A helical minibinder against an actinomycete isoprenyl transferase

A tryptophan stands out on a surface loop of an isoprenyl transferase from Actinomycetes, the target in this study. Its broad indole ring lies in an arginine-rich stretch, so one small patch offers both a nonpolar surface and positive charge. Every structure and outcome described here is predicted by a model, and none has been tested experimentally.

The target sequence is: MTSTARTAAPPPPVPAELLPRTVAVAMDGNGRWARARGLSRSEGHRAGAERLPELARAALEIGVRRLVVYGFSTENWRRSPQEVAALMRLSEQALGAQRERLHAMGVRVRWSGRPGRLWRGVVRELRATEELTRDNDRLTLDLCVNYGGQAELVDAMAAIARQAGAGVLRPEAVDEELLGRHLYQADGADVELFLRPSGEHRTSNFLLWQLAHAELVFLDVLWPDFERRHLWEAVRIYAERRRRREGVVPDLSSLPRSSTS

The 88-residue starting binder is: DEEEEEVEETKDFIKFMAEQILDALEESEENPELSEELKEYLEYLGEVVDDHYHPEFEGIDDDLEEILEAYAAGNIEEAIEIVEKILD

Predicted complex (target, then binder):
Amino acid sequence: MTSTARTAAPPPPVPAELLPRTVAVAMDGNGRWARARGLSRSEGHRAGAERLPELARAALEIGVRRLVVYGFSTENWRRSPQEVAALMRLSEQALGAQRERLHAMGVRVRWSGRPGRLWRGVVRELRATEELTRDNDRLTLDLCVNYGGQAELVDAMAAIARQAGAGVLRPEAVDEELLGRHLYQADGADVELFLRPSGEHRTSNFLLWQLAHAELVFLDVLWPDFERRHLWEAVRIYAERRRRREGVVPDLSSLPRSSTS
Amino acid sequence: DEEEEEVEETKDFIKFMAEQILDALEESEENPELSEELKEYLEYLGEVVDDHYHPEFEGIDDDLEEILEAYAAGNIEEAIEIVEKILD
Repeated sequence: MTSTARTAAPPPPVPAELLPRTVAVAMDGNGRWARARGLSRSEGHRAGAERLPELARAALEIGVRRLVVYGFSTENWRRSPQEVAALMRLSEQALGAQRERLHAMGVRVRWSGRPGRLWRGVVRELRATEELTRDNDRLTLDLCVNYGGQAELVDAMAAIARQAGAGVLRPEAVDEELLGRHLYQADGADVELFLRPSGEHRTSNFLLWQLAHAELVFLDVLWPDFERRHLWEAVRIYAERRRRREGVVPDLSSLPRSSTS
Repeated sequence: DEEEEEVEETKDFIKFMAEQILDALEESEENPELSEELKEYLEYLGEVVDDHYHPEFEGIDDDLEEILEAYAAGNIEEAIEIVEKILD
């Protein structure tokens, strides 16, 4: 019998001014989760896909404004054809099944990544989801599908080079702000909190530009087992680091009372 | 057996990718941006055929090259016919 204290996690007791507004998550560990259970990698990916709407709901609960998730990397094409096919089929199905739920929550979905190699059905579902949710403003969810940080920088550089060659842009005008406007999401703010479950301590080519100043939090939980309490843990760690770094003195009138369950 | 099952799964994957190529070709006259997407599909499928070679896939590399050549020459219907050979 589990205790009630262990089955429910209250929101973190973190002052609102110390909460992250932009959070990035690498959704990792599906394969290991499945292997530990004698299941196929495809079954692990299916279990993991169910976590995204729950992550979005948890993010909304604590006022996160932008959530960036690593769904399929440019390096994942090196997996077996069978696994790639399963991921493409699952992505198409999950987007179709989850689109209305995300929309009802007020989530605006945006796609970051290259269309090449993606199945046409996946691209269509991504664009349909973007169109349905375009006017939502409670949370922006950036889905990184066929995404790589190096590829994003190459694509930005190529676009800048074409503009310079066409005389629209002087080479002397190239700076950090211009490069940022050429990333897949031109209005993207720097990421404040990067969270990677599964016990791996690396970024795996995720958001090379945007993570320049992020707090990096790594948890051991595998992605299919991820719950809102794990986001709370990451946010609490972020808030502690931010407090020490910035010397922020909390507004005492807004602090939650201690000893509240 | 295990080897025959793996070949059949790869064959299914090749057909799924050929379907993506076919869709891209059918849309290419209305969207010139698709030329890069098409090249990436063809490149990736070639990598799969090379990495998972089997006599049943013999000639697919040549077919992929012919598709690209037909497309580059503006012969979209010829490219489609070649893709359809891969599908059946």

The tryptophan is W119, in a target loop that includes G116, R117 and L118. R120 and R124 follow on a helix, and a neighboring helical patch presents W77, P81, Q82, V84 and A85. The binder meets this site mainly with its first two helices. Each variant is made from, and compared with, the best design so far, called the parent.

The first variant is E37D+E43I, in binder helix 2. E37 forms a salt bridge with target R120, while E43 only grazes target R117. Predicted binding is essentially unchanged, and the parent stays. The shorter D37 loses the bridge and just brushes target P115 and G116, I43 remains marginal, and binder T10 loses its hydrogen bond to target Q82. Neither lost interaction seems essential.

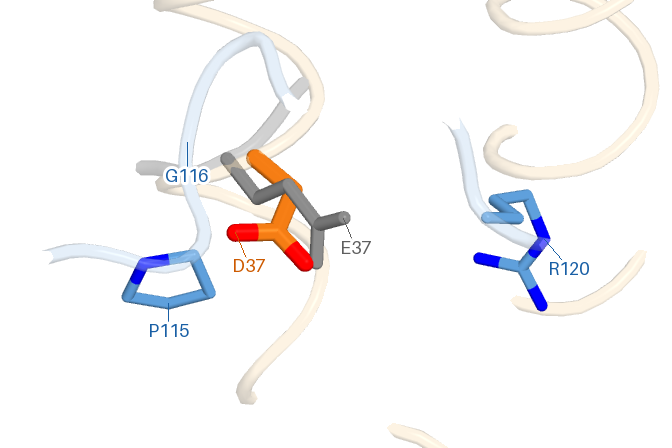
E37D near target P115, G116 and R120, with the old side chain in gray, the new one in orange and target residues in blue. Each close-up shows one of several predicted models, with close polar atoms joined by dashes; the text goes by what most predictions agree on, which may be fewer bonds.

E9Y+F13P alters helix 1, where E9 rests against target Q82 and F13 covers target P81 and A85. The pair is computed to be strongly unfavorable, and the model cannot place the binder reliably. Proline removes an aromatic contact and lacks the backbone NH that a helix needs, making it the likelier cause, although the edits are not separated.

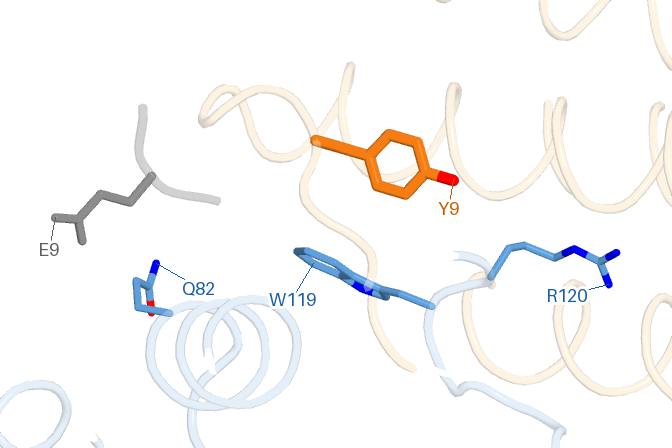
E9Y overlaid on the parent's pose, with target Q82, W119 and R120.

E9T changes only the glutamate that lies against target Q82. The variant ranks level with the parent in the prediction and is not kept. T9 still packs against Q82, and binder F13 gains contact with target W119. Position 9 apparently needs neither a negative charge nor a long side chain.

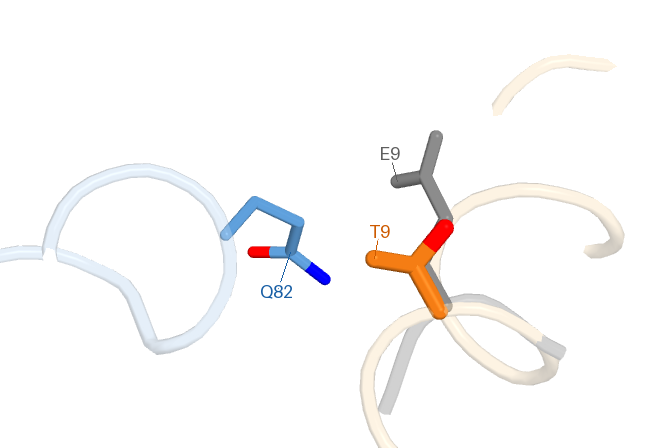
E9T beside target Q82.

E9H+F13I+Q20M+Y44D spans both helices. Besides the contacts of E9 and F13, it involves Q20, which lies on target W119 and hydrogen-bonds to the R120 backbone, and Y44, which packs against target W77 and R117. By the model, this variant is far less likely to bind, and no dependable pose emerges. Two aromatic rings and a hydrogen-bonding amide disappear together, so the loss cannot be assigned to one edit.

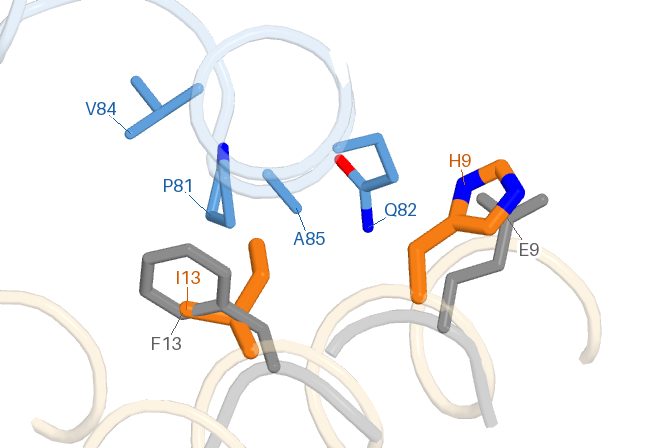
F13I and E9H overlaid on the parent's pose, with target P81, Q82, V84 and A85.

In F13K+L34N+Y41D+Y44I, F13 and Y44 change again. L34 lies at the fringe of target R120, and Y41 packs against target R117, L118 and R120 while hydrogen-bonding to the L118 backbone. Predicted binding is greatly reduced, with the binder's position left uncertain. Removing three rings probably strips away much of the packing surface, though their separate contributions are unknown.

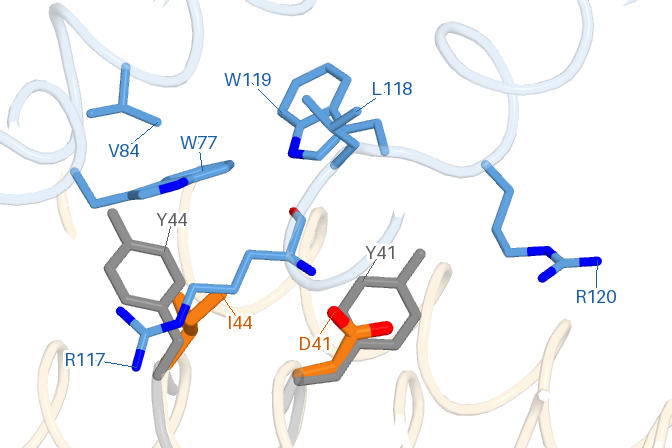
Y41D and Y44I overlaid on the parent's pose, with target W77, V84, R117, L118, W119 and R120.

Y44W exchanges the tyrosine against target W77 and R117 for a larger aromatic residue. It comes out far behind in the prediction, without a trustworthy pose. Aromatic character alone is evidently insufficient: the indole may fit the space poorly, or the tyrosine hydroxyl may matter.

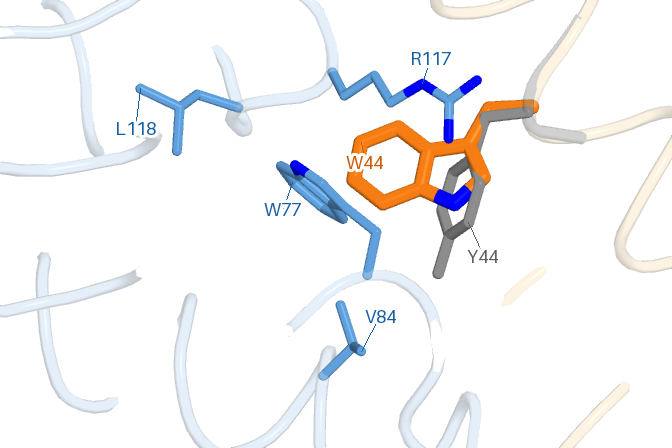
Y44W overlaid on the parent's pose, with target W77, V84, R117 and L118.

L87I lies in binder helix 4, where the leucine has no persistent contact with the target. Predicted binding is improved, and the variant becomes the parent. I87 makes no persistent contact either, so the interface does not explain the gain. An effect on the binder's own packing is possible.

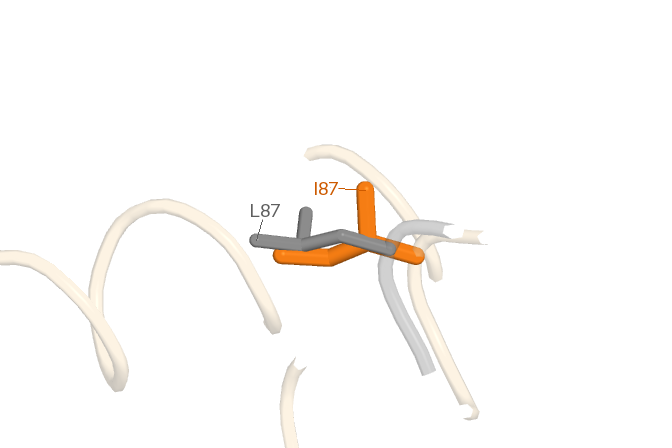
L87I, with no target residue near enough to be shown.

Y44M puts a flexible, nonpolar chain in place of the ring that meets target W77 and R117. The edit is computed to be highly unfavorable, and the model finds no convincing arrangement. Taken with Y44W, this suggests that the site needs something close to tyrosine's size and flat shape, which suit packing against an indole and an arginine.

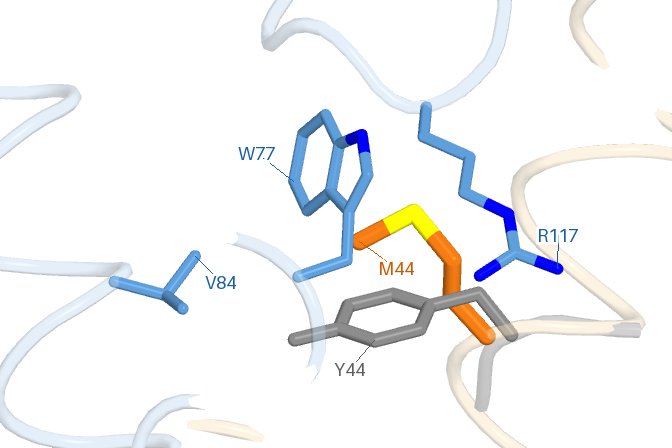
Y44M overlaid on the parent's pose, with target W77, V84 and R117.

F13L+F16Y+D23S+A24L runs along helix 1. In the parent, F13 covers target P81, V84 and A85, F16 packs against target W119, D23 forms salt bridges with target R120 and R124, and A24 grazes R120. The variant ranks much lower in the prediction, and its pose is unreliable. Losing the ring at 13 or the charge at 23 could be responsible, as could added bulk at 16 or 24.

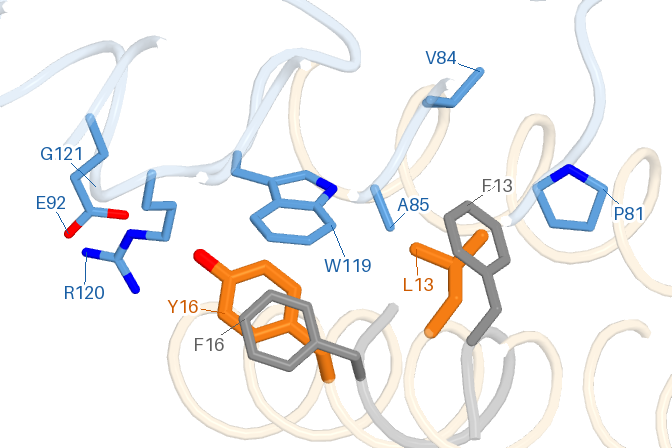
F13L and F16Y, with target P81, V84, A85, E92, W119, R120 and G121.

E9W+Q20M+E40T+H52Y changes the contacts of E9 with target Q82 and of Q20 with target W119 and R120. It also replaces E40, which lies on target G116 and pairs with R117, and the loop residue H52, which touches target P81. The model makes binding far less likely and settles on no clear pose. Both variants containing Q20M fare badly, perhaps because methionine cannot reproduce the amide's hydrogen bond, but both carry other edits.

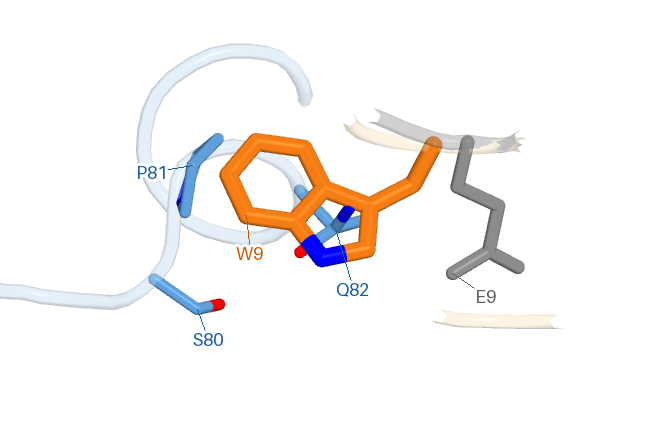
E9W overlaid on the parent's pose, with target S80, P81 and Q82.

T10V+D23E replaces the threonine that hydrogen-bonds to target Q82 and the aspartate that bridges target R120 and R124. This pair comes out ahead in the prediction and is carried forward. V10 only brushes Q82. E23 packs against R120 and keeps the bridge to R124 alone, while binder Y41 gains packing and a hydrogen bond with R120. The longer acid may let that arginine settle differently, although either edit could supply the gain.

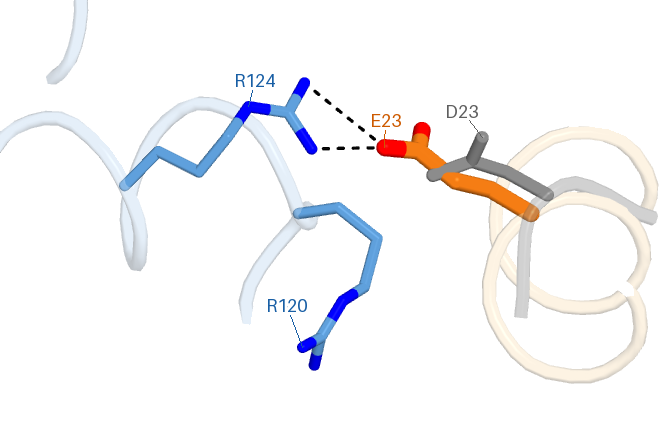
D23E with target R120 and R124.

Q20T shortens the residue that lies on target W119 and hydrogen-bonds to the R120 backbone. Predicted binding is sharply reduced, and no well-defined complex results. Threonine is polar but probably too short to reach the backbone while covering the indole. Together with the methionine variants, this suggests a need for both reach and hydrogen bonding.

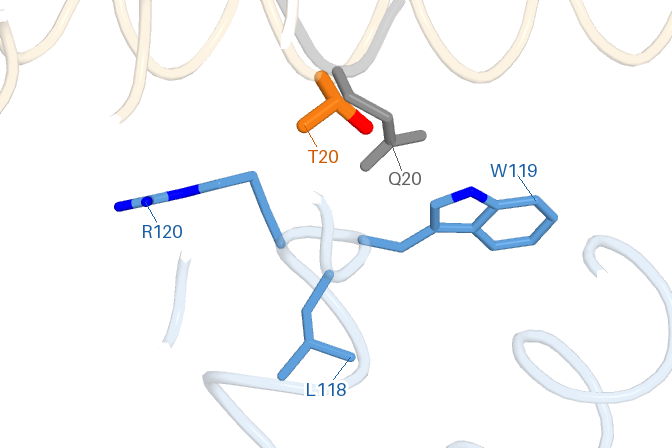
Q20T with target L118, W119 and R120.

In F16L+E19Q+A24V+L34A, the old F16 packs against target W119 and L34 skims target R120, while E19 and A24 make no lasting contact in this parent. The combination is computed to be strongly favorable and becomes the new parent. L16 still packs against W119, V24 now packs against R120, and Q19 and A34 have no lasting target contact. Binder E23 regains its bridge to R120, whereas Y41 loses its hydrogen bond to that arginine and E37 loses contact with target P115. A closer nonpolar fit around W119 and R120 is plausible, but no edit can be credited individually.

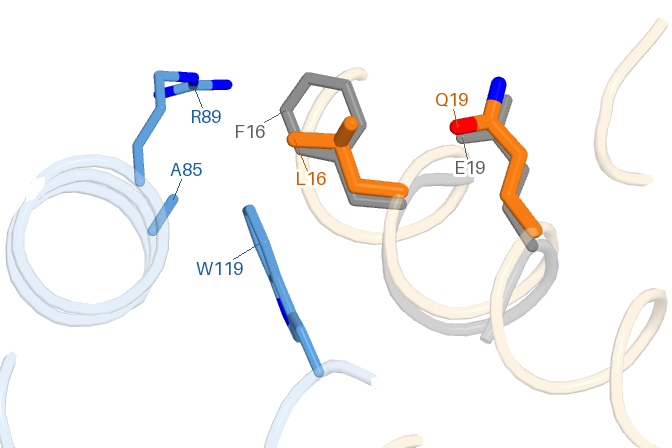
F16L and E19Q, with target A85, R89 and W119.

V7A trims a helix 1 residue that has no regular contact with the target. Predicted binding stays about the same, and the parent is retained. A7 also stays clear of the target, consistent with a position that contributes little to recognition.

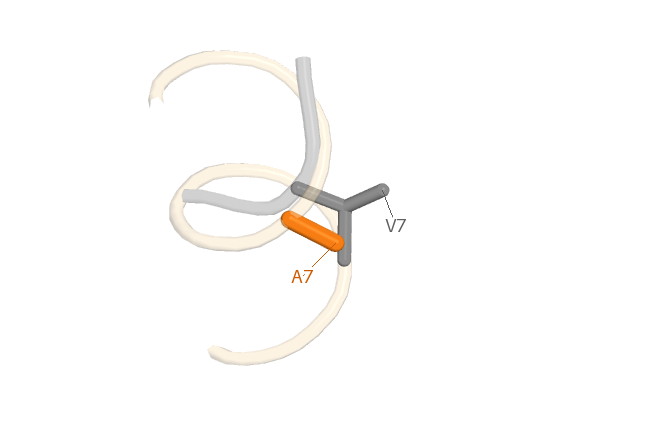
V7A, with no target residue within drawing range.

E9M+Y41N+H52Y+N75D replaces E9, now hydrogen-bonded to target Q82; Y41, which packs against target R117 and R120 and bonds to the L118 backbone; H52, on target P81; and N75, a loop residue without steady target contact. The variant comes out about even in the prediction and is not adopted. M9 and Y52 keep the packing at their positions, D75 stays off the target, and N41 only grazes target G116 and R117. Binder E37 regains contact with P115, while the bridges from E23 to R120 and from E40 to R117 disappear. Despite its extensive contacts, Y41 seems replaceable here, although the other edits may compensate.

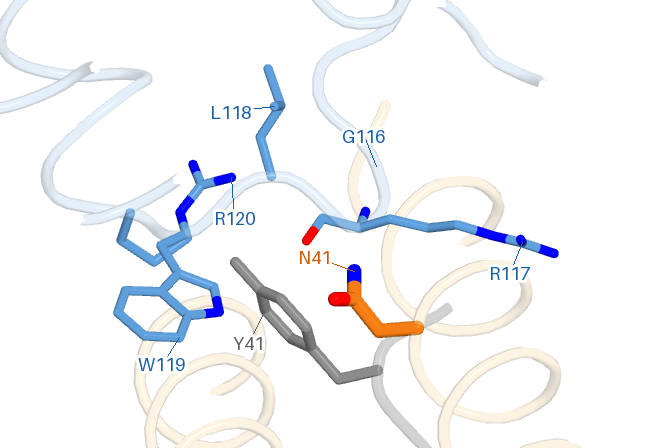
Y41N with target G116, R117, L118, W119 and R120.

The best design overall carries T10V+F16L+E19Q+D23E+A24V+L34A+L87I. It ranks far above the start in predicted binding, and its interface is modelled with confidence.

Its sequence is: DEEEEEVEEVKDFIKLMAQQILEVLEESEENPEASEELKEYLEYLGEVVDDHYHPEFEGIDDDLEEILEAYAAGNIEEAIEIVEKIID

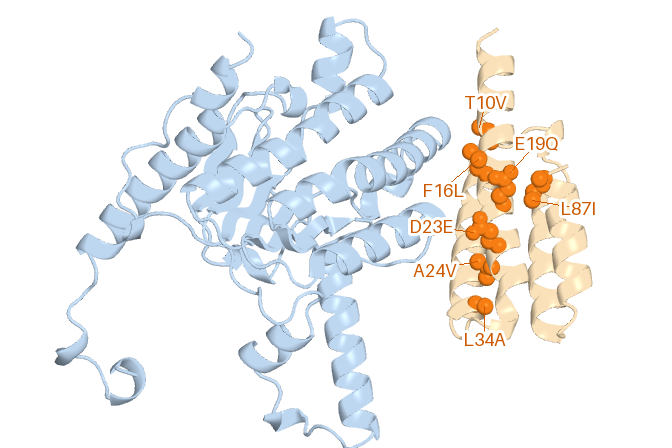
The whole final complex, with the target in pale blue, the binder in pale orange and side chains that differ from the start as orange spheres.

For this target, the predictions most clearly favor tyrosine at binder position 44, against target W77 and R117, and glutamine at 20, lying on W119 and reaching the R120 backbone. They also favor keeping phenylalanine at 13 over target P81, V84 and A85, although it is never edited alone. The best design places modest nonpolar side chains at 16 and 24, against target W119 and R120, and acids at 23, 27, 37, 40 and 47 around the target's arginines, where some individual salt bridges appear dispensable. Positions 7 and 9 tolerate some substitution, as do 41 and 52 in one combination. The predictions argue against tryptophan or methionine at 44 and threonine at 20 and, less directly, against methionine at 20, proline within helix 1 and the removal of several interface rings at once.